User: What surface does this 64-residue minibinder cover on its target, a non-specific protein-tyrosine kinase from Paenibacillus?

Target: MPTTLKWPLITKQNPKSLIAESYKGLRTNIDFSRLDARVKSIMVTSAALGEGKSTTVANLAIAYAETGRSVLIVDGDLRNPAMHKIFNVSNDKGLSNVLFNTAELEKNIQQSRTMNLSVLTSGPVPPNPSEILGSRQMEALMDEVKSQYDLVILDTPPILPFTDAQVATPLCDGVVLVIKAGGESRKDIAKAMSSLEFVGAQLLGAVLNQANRKTLASAYHEQ

Starting binder: MEYTLEELLIAAAEILAPGEMIPLVEPPTKKSLEKMGNVTFDIIDENGDVVKTVTAEEIIKASE

Folding the sequences together gives this model.
């Protein structure tokens, strides 16, 4: 590791993390719930910021990669990208760059330390994230990567403060929703579910956690 | 005994202790139970340890 980030290292340093084992259960349950068709793409969103979305993306991706499936994470959280920090890879170029020059796709997909798991980071933050996620270029990119990988996991911004996840819904076969439990959780659950229902999203699963936002942020951003 | 994922999320939010997490899916309907069996969910603590394994019915009853 070239920097001393105190990320919870999900891969080589903790290959049998008990957190990763719990996400194997989620993977299995998603697979069982879709008896008639294998899921090829999963969008991940949360209700609000700091609810464990990035951890869920990483752990779910690792759980799928461990089955021998080729997995690509696409960091579509163009507002608060985290995949480059979690996987300790460059974010100098990524999704935002590839969308304007699709010939650059292959050289911007980065291999993680986890076998079968690759990452396309966000790249620099663009001025119009939701418009980019809804573009024809984004649709074409997602079609291309879905043909190359057994599973694509698309990370998206939280659904309550931004429209990005709603706009991105058609790009994926289904959605995994991450929500923090707490005093406001009933309202956040109802609002997030309503937003997903409005766009016809297929909800595959959810992760509910009882961690405060600062604890989750510290796990990803320890300096 | 047919629960939606939204009902499970609401019920689980009432019973989860600080530092815990639970991954959930929509539980199988009567039709799909023959093919899938009963679905369980793990409640995970801050250390990543499974502290309890529950069914949808158990989550709902505990929240009531």
């Amino acid at each position: 590791m070239p920097t001393t980030l105190k990320w919870p290292l999900i891969t080589k340093q903790n290959p049998k993390s008990l957190i990763a084992e719990s996400y194997k259960g989620l993977r299995t349950n998603i697979d069982f719930s879709r008896l008639d068709a294998r899921v090829k793409s999963i969008m991940v969103t949360s209700a609000a910021l700091g609810e464990g979305k990035s951890t869920t993306v990483a752990n779910l991706a690792i759980a799928y990669a461990e089955t021998g499936r080729s997995v690509l994470i696409v960091d579509g959280d163009l507002r608060n990208p985290a995949m480059h920090k979690i996987f300790n890879v460059s974010n100098d170029k990524g999704l935002s760059n590839v969308l304007f020059n699709t010939a650059e796709l292959e050289k911007n997909i980065q291999q993680s330390r986890t076998m079968n798991l690759s990452v396309l980071t966000s790249g620099p933050v663009p001025p119009n994230p939701s418009e980019i996620l809804g573009s024809r270029q984004m649709e074409a990119l997602m079609d291309e990567v879905k043909s190359q990988y057994d599973l694509v996991i698309l990370d998206t911004p939280p659904i309550l403060p931004f429209t990005d996840a709603q706009v991105a819904t058609p790009l994926c076969d289904g959605v995994v929703l991450v929500i923090k439990a707490g005093g406001e959780s009933r309202k956040d659950i109802a609002k997030a579910m309503s937003s997903l229902e409005f766009v016809g999203a297929q909800l595959l699963g959810a992760v509910l956690n009882q961690a405060n936002r600062k604890t989750l942020a510290s796990a990803y951003h320890e300096q | 005994m047919e629960y939606t994922l939204e009902e499970l999320l609401i019920a689980a939010a009432e019973i989860l202790a600080p530092g815990e997490m639970i991954p959930l899916v929509e539980p199988p309907t009567k039709k799909s139970l023959e093919k899938m069996g009963n679905v369980t969910f793990d409640i995970i603590d801050e250390n990543g340890d499974v502290v309890k394994t529950v069914t949808a019915e158990e989550i709902i009853k505990a929240s009531e």

Model: It covers a strand and the helices flanking it. The binder's first strand pairs with target A206, L208 and Q210, its first helix lies against target R186, I189 and M193, and other parts meet the target helix running through S22 to F32. All structures and outcomes here are computed, and none is confirmed by experiment. Each mutant is built on the running best, initially the starting binder, and only improvements carry forward.

User: What does E20N do?

Model: Binder E20, in the first strand, forms a backbone hydrogen bond with target Q210. Predicted binding is much weaker with asparagine, and the mutant has no reliable placement. The shorter side chain may favor strand geometry less.

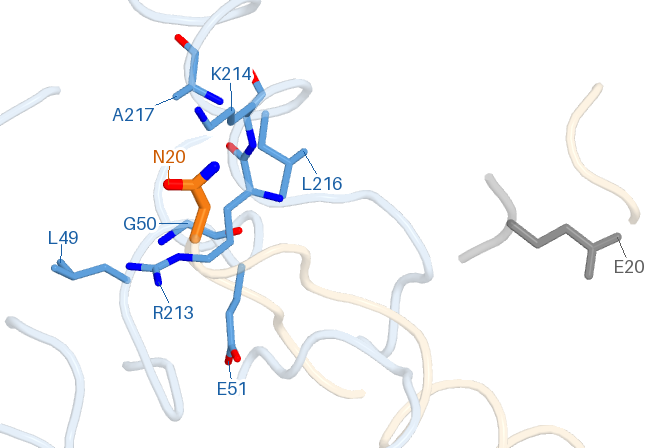
E20N overlaid on the earlier pose, with the old side chain gray, the new one orange and target residues, including E51, R213 and K214, blue. Only one of the repeated predictions is pictured each time, with dashes for its possible hydrogen bonds; the discussion ignores those that don't recur across predictions.

User: And V25Y?

Model: Binder V25 sits in a loop against target N29. The mutant is predicted to bind far more tightly and becomes the running best. Tyrosine reaches target G25, L26 and N29, probably because its broad ring fills space beside the glycine. Contacts also appear elsewhere, with target Y23, Q210 and A211.

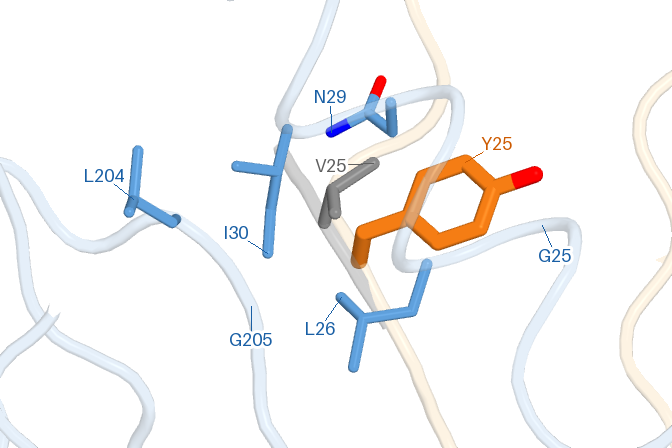
V25Y with target G25, L26 and N29.

User: What about L5F?

Model: In the first helix, binder L5 rests on target L203, G205 and A206. Phenylalanine is predicted to destabilize the complex greatly. The binding arrangement becomes uncertain, perhaps because the ring is too bulky here.

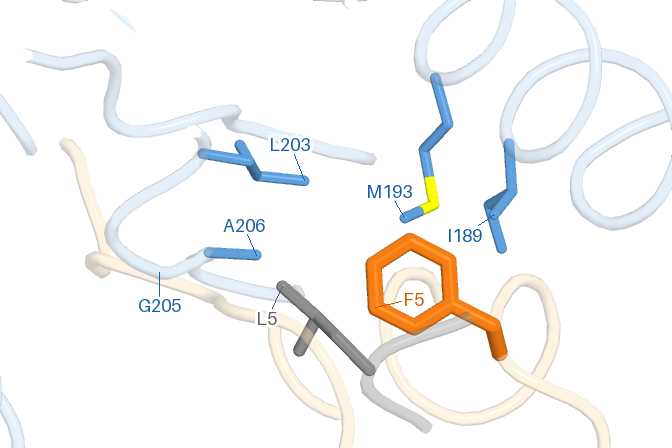
L5F overlaid on the earlier pose, near target L203, G205 and A206.

User: How does K31E fare?

Model: Binder K31, in the second helix, has no consistent target contact. Reversing its charge is expected to reduce affinity sharply. Glutamate finds no steady partner either, and binder G19 loses its backbone bond to target A211. The local contacts do not explain this.

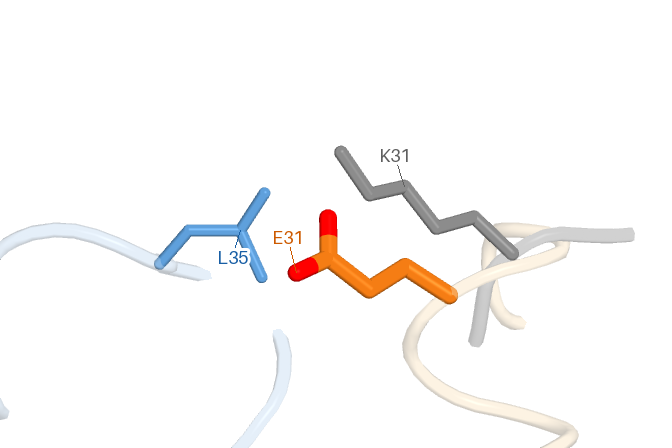
K31E with target L35.

User: What happens with L24F?

Model: Binder L24 pairs its backbone with target A206 in the first strand. The substitution is predicted to be strongly deleterious, leaving the binder's position unresolved. A larger side chain may interfere with strand pairing.

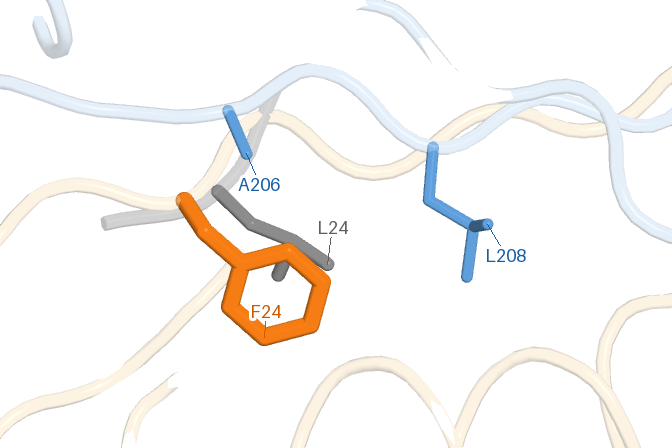
L24F with target A206 and L208.

User: And D42R?

Model: Binder D42, in the second strand, grazes target E21 and S22. This mutant is predicted to bind much more weakly. Arginine only brushes target E21, and the bond from binder G19 to target A211 disappears. Opposite charges might look promising, but no salt bridge appears, and the cause of the loss is unclear.

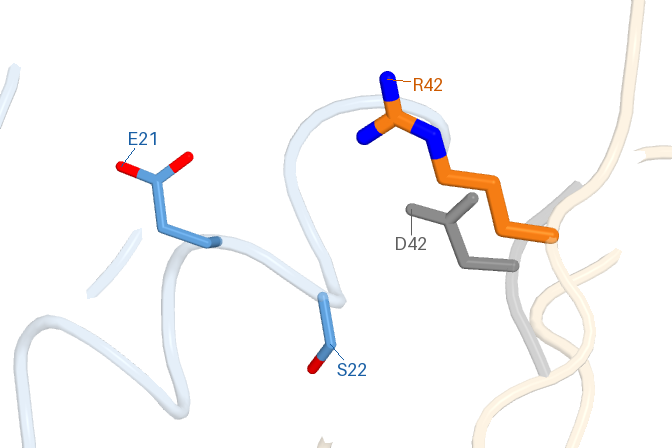
D42R with target E21 and S22.

User: What does E26P do?

Model: Binder E26 is a loop residue in marginal contact with target N29. Proline is expected to enhance affinity, and it joins Y25 in the running best. It lies against target L204 while its backbone hydrogen-bonds to target N29. Binder T29, K31 and S32 also gain contacts at target N29 or F32, suggesting that a stiffer loop positions the second helix.

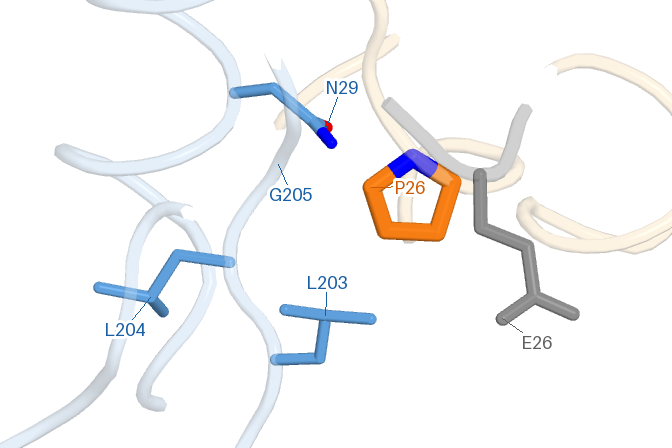
E26P with target N29 and L204.

User: How about I22V?

Model: Binder I22, in the first strand, meets target L208 through both backbone hydrogen bonding and packing. With valine, predicted binding is far weaker and no dependable pose emerges. The missing carbon may be needed to cover that leucine.

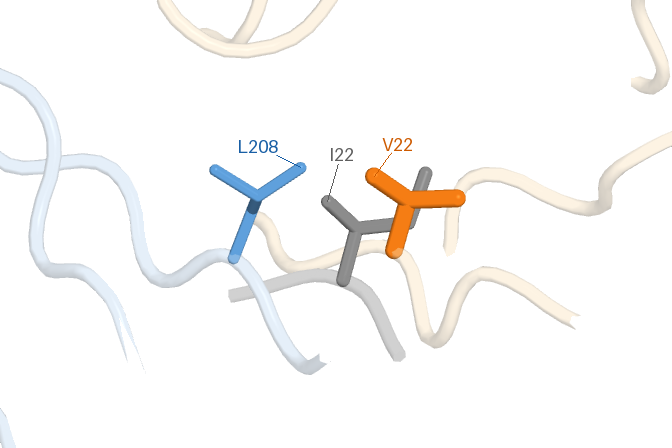
I22V with target L208.

User: And S32V?

Model: From the second helix, binder S32 nestles against target N29 and hydrogen-bonds to it and to the backbone of target F32. Valine is predicted to destabilize the complex severely. The docking is uncertain, plausibly because valine lacks the bonding hydroxyl.

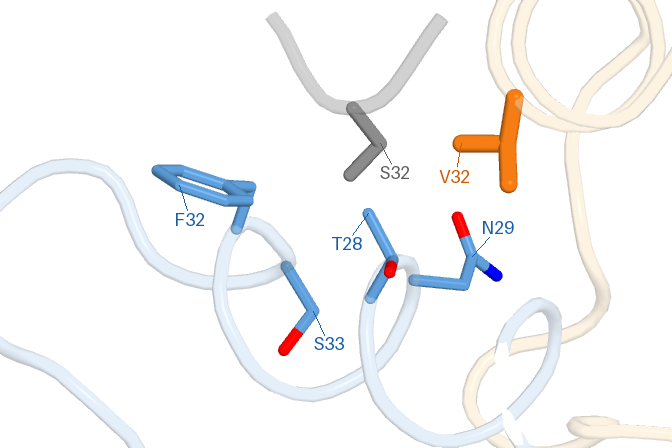
S32V overlaid on the earlier pose, near target N29 and F32.

User: What about P28S?

Model: Binder P28, in the loop before that helix, lightly touches target N29. Serine is predicted to be highly deleterious. It keeps that light contact, but binder P26 and S32 lose hydrogen bonds to target N29. This proline probably holds its neighbors in place.

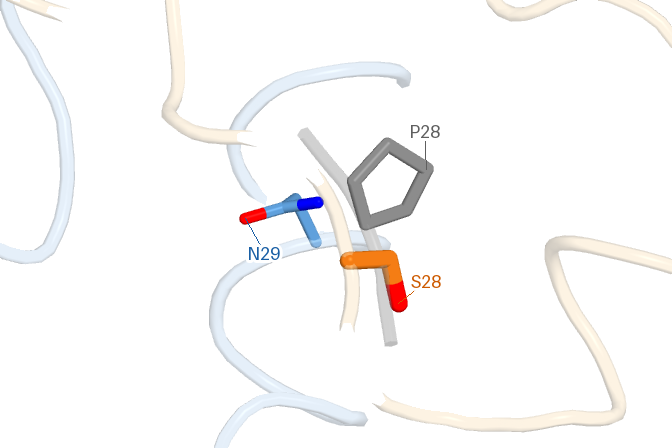
P28S with target N29.

User: How does G48I compare?

Model: Binder G48, in a loop, skims target P8, L18 and I19. The substitution is predicted to be neutral and is not kept. Isoleucine settles against target L18 and I19, but binder D42 loses its packing with target S22, possibly offsetting the gain.

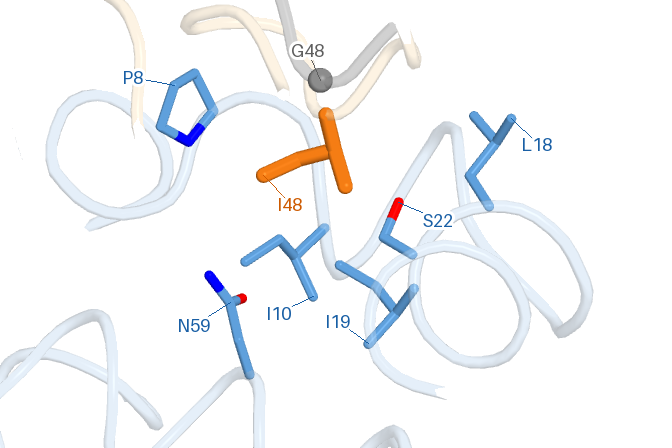
G48I with target P8, L18 and I19.

User: And E46Q?

Model: Binder E46 lies in a loop, just within reach of target P8 and N212. Predicted binding is essentially unchanged, so the running best stands. Glutamine hydrogen-bonds to target N212, while binder D42 loses its packing with target S22. The two changes may cancel.

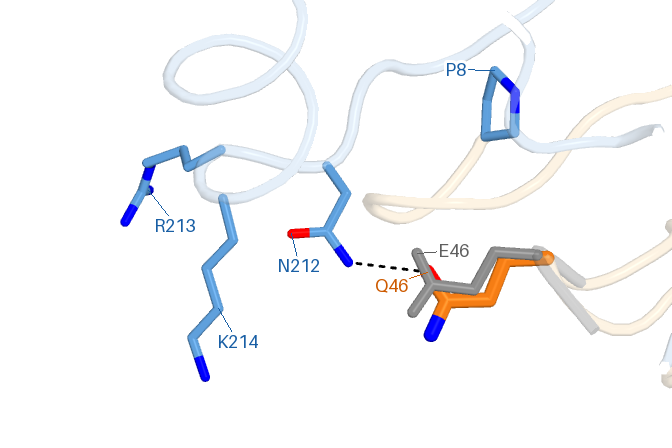
E46Q with target P8 and N212.

User: What happens with M36F?

Model: Binder M36, in the second helix, lies across target G25, T28 and N29. The mutant is predicted to bind more weakly. The ring contacts target T28 and F32, and binder T29, K31 and S32 each lose an interaction. Flexible methionine seems to seat this helix better.

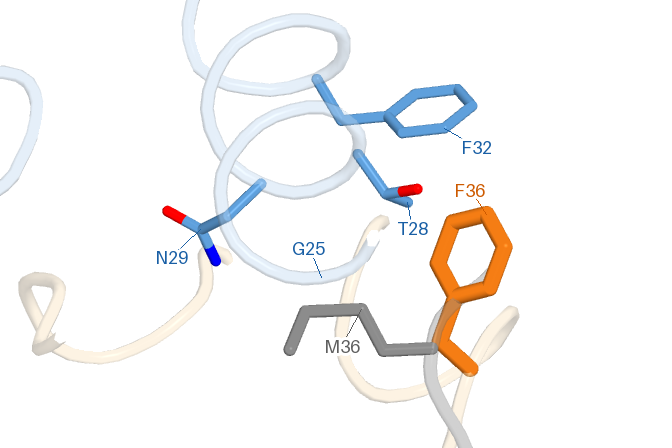
M36F with target G25, T28, N29 and F32.

User: What about K31I?

Model: In the running best, binder K31 leans on target F32. Isoleucine is expected to reduce affinity greatly, and the binder cannot be placed with confidence. Given the glutamate result too, lysine's reach or positive charge may matter, though this contact cannot explain both results.

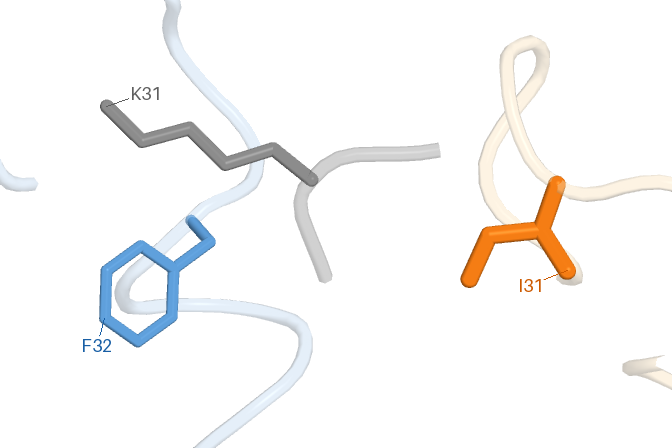
K31I overlaid on the earlier pose, near target F32.

User: And S32L?

Model: This replaces the binder serine that bonds to target N29 and F32. Predicted binding is much weaker, with no well-defined pose. Like valine, leucine adds bulk and removes the hydroxyl, and either change could be responsible.

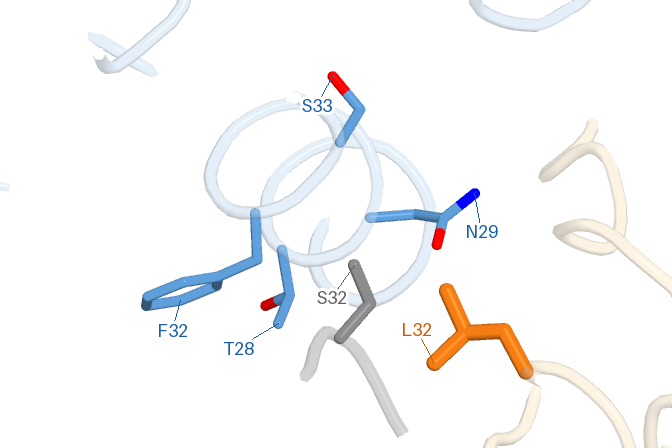
S32L overlaid on the earlier pose, near target N29 and F32.

User: What does E6D do?

Model: Binder E6, in the first helix, rests against target M193. Aspartate is predicted to destabilize the complex markedly, leaving its geometry in doubt. The charge is unchanged, so shorter reach or poorer helix formation is a likelier cause.

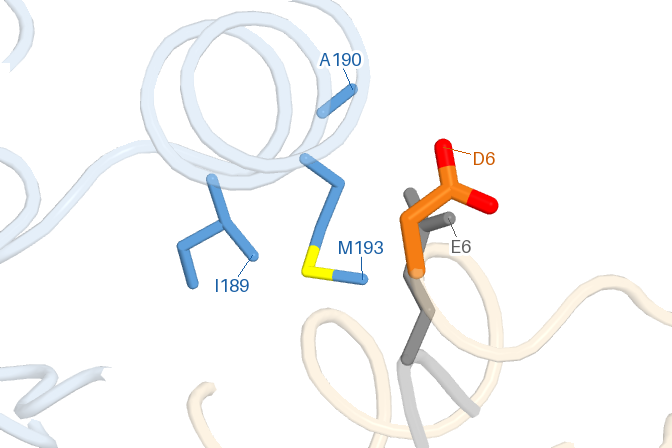
E6D with target I189, A190 and M193.

User: How about I10V?

Model: Binder I10, on the same helix, contacts target I189. Valine is predicted to be neutral and is not carried forward. It touches target R186 and I189, so a smaller branched side chain apparently suffices.

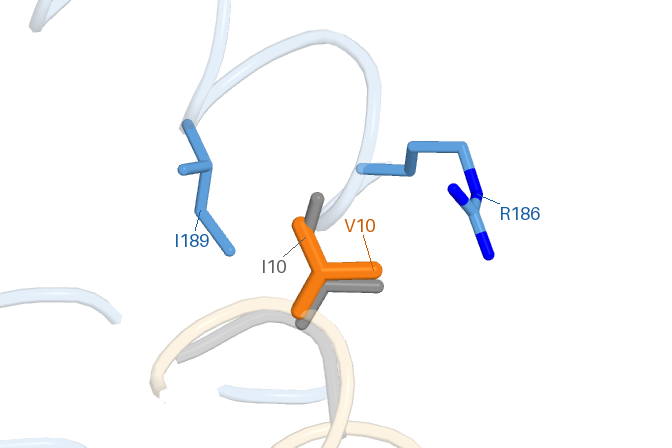
I10V with target R186 and I189.

User: And E46N?

Model: Binder E46 still makes only glancing contact with target P8 and N212. With asparagine, the design is predicted to bind far more weakly and has no trustworthy placement. Since glutamine is tolerated, length or backbone preference probably matters more than charge.

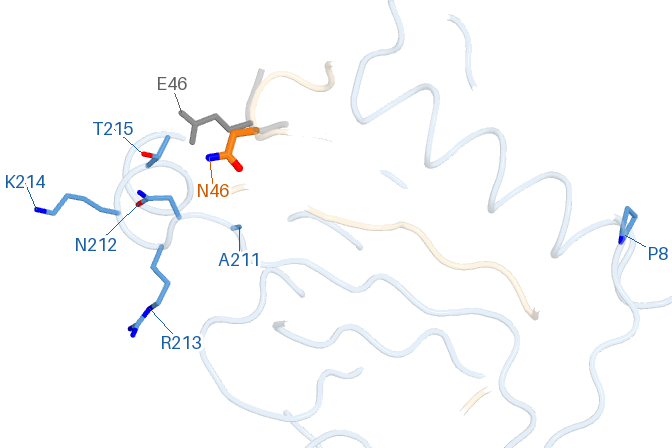
E46N with target P8, A211 and N212.

User: Which design is best overall?

Model: The one carrying V25Y and E26P, which has a confidently modelled interface and is predicted to bind far more tightly than the start.

Its sequence is: MEYTLEELLIAAAEILAPGEMIPLYPPPTKKSLEKMGNVTFDIIDENGDVVKTVTAEEIIKASE

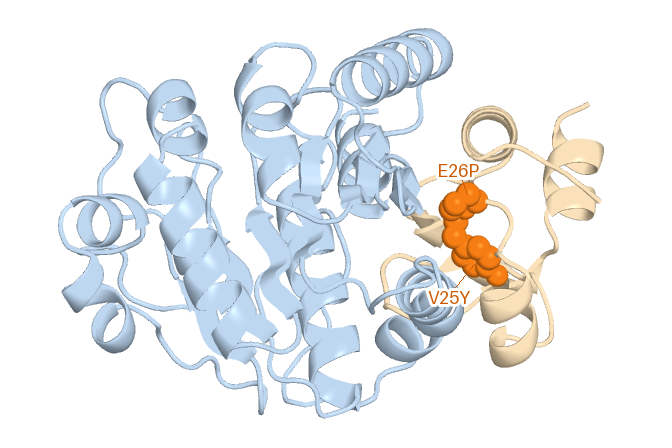
The whole final complex, with the target pale blue, the binder pale orange and the side chains from V25Y and E26P as orange spheres.

User: What does this target want from a binder?

Model: The predictions favor a strand that pairs with target A206, L208 and Q210 through binder L24, I22 and E20. Beside it, they favor a helix with leucine at binder position 5, glutamate at 6 and either isoleucine or valine at 10.

Around target N29 and F32, they favor a broad tyrosine ring at binder position 25, loop-stiffening prolines at 26 and 28, lysine at 31, a small hydrogen-bonding serine at 32 and flexible methionine at 36.

They argue against phenylalanine at binder positions 5, 24 and 36, shorter side chains at 6, 20, 22 and 46, hydrophobic replacements at 31 and 32, and charge reversals at 31 and 42. Added contacts at 46 and 48 bring no predicted gain, so a new contact should be weighed against what is lost elsewhere.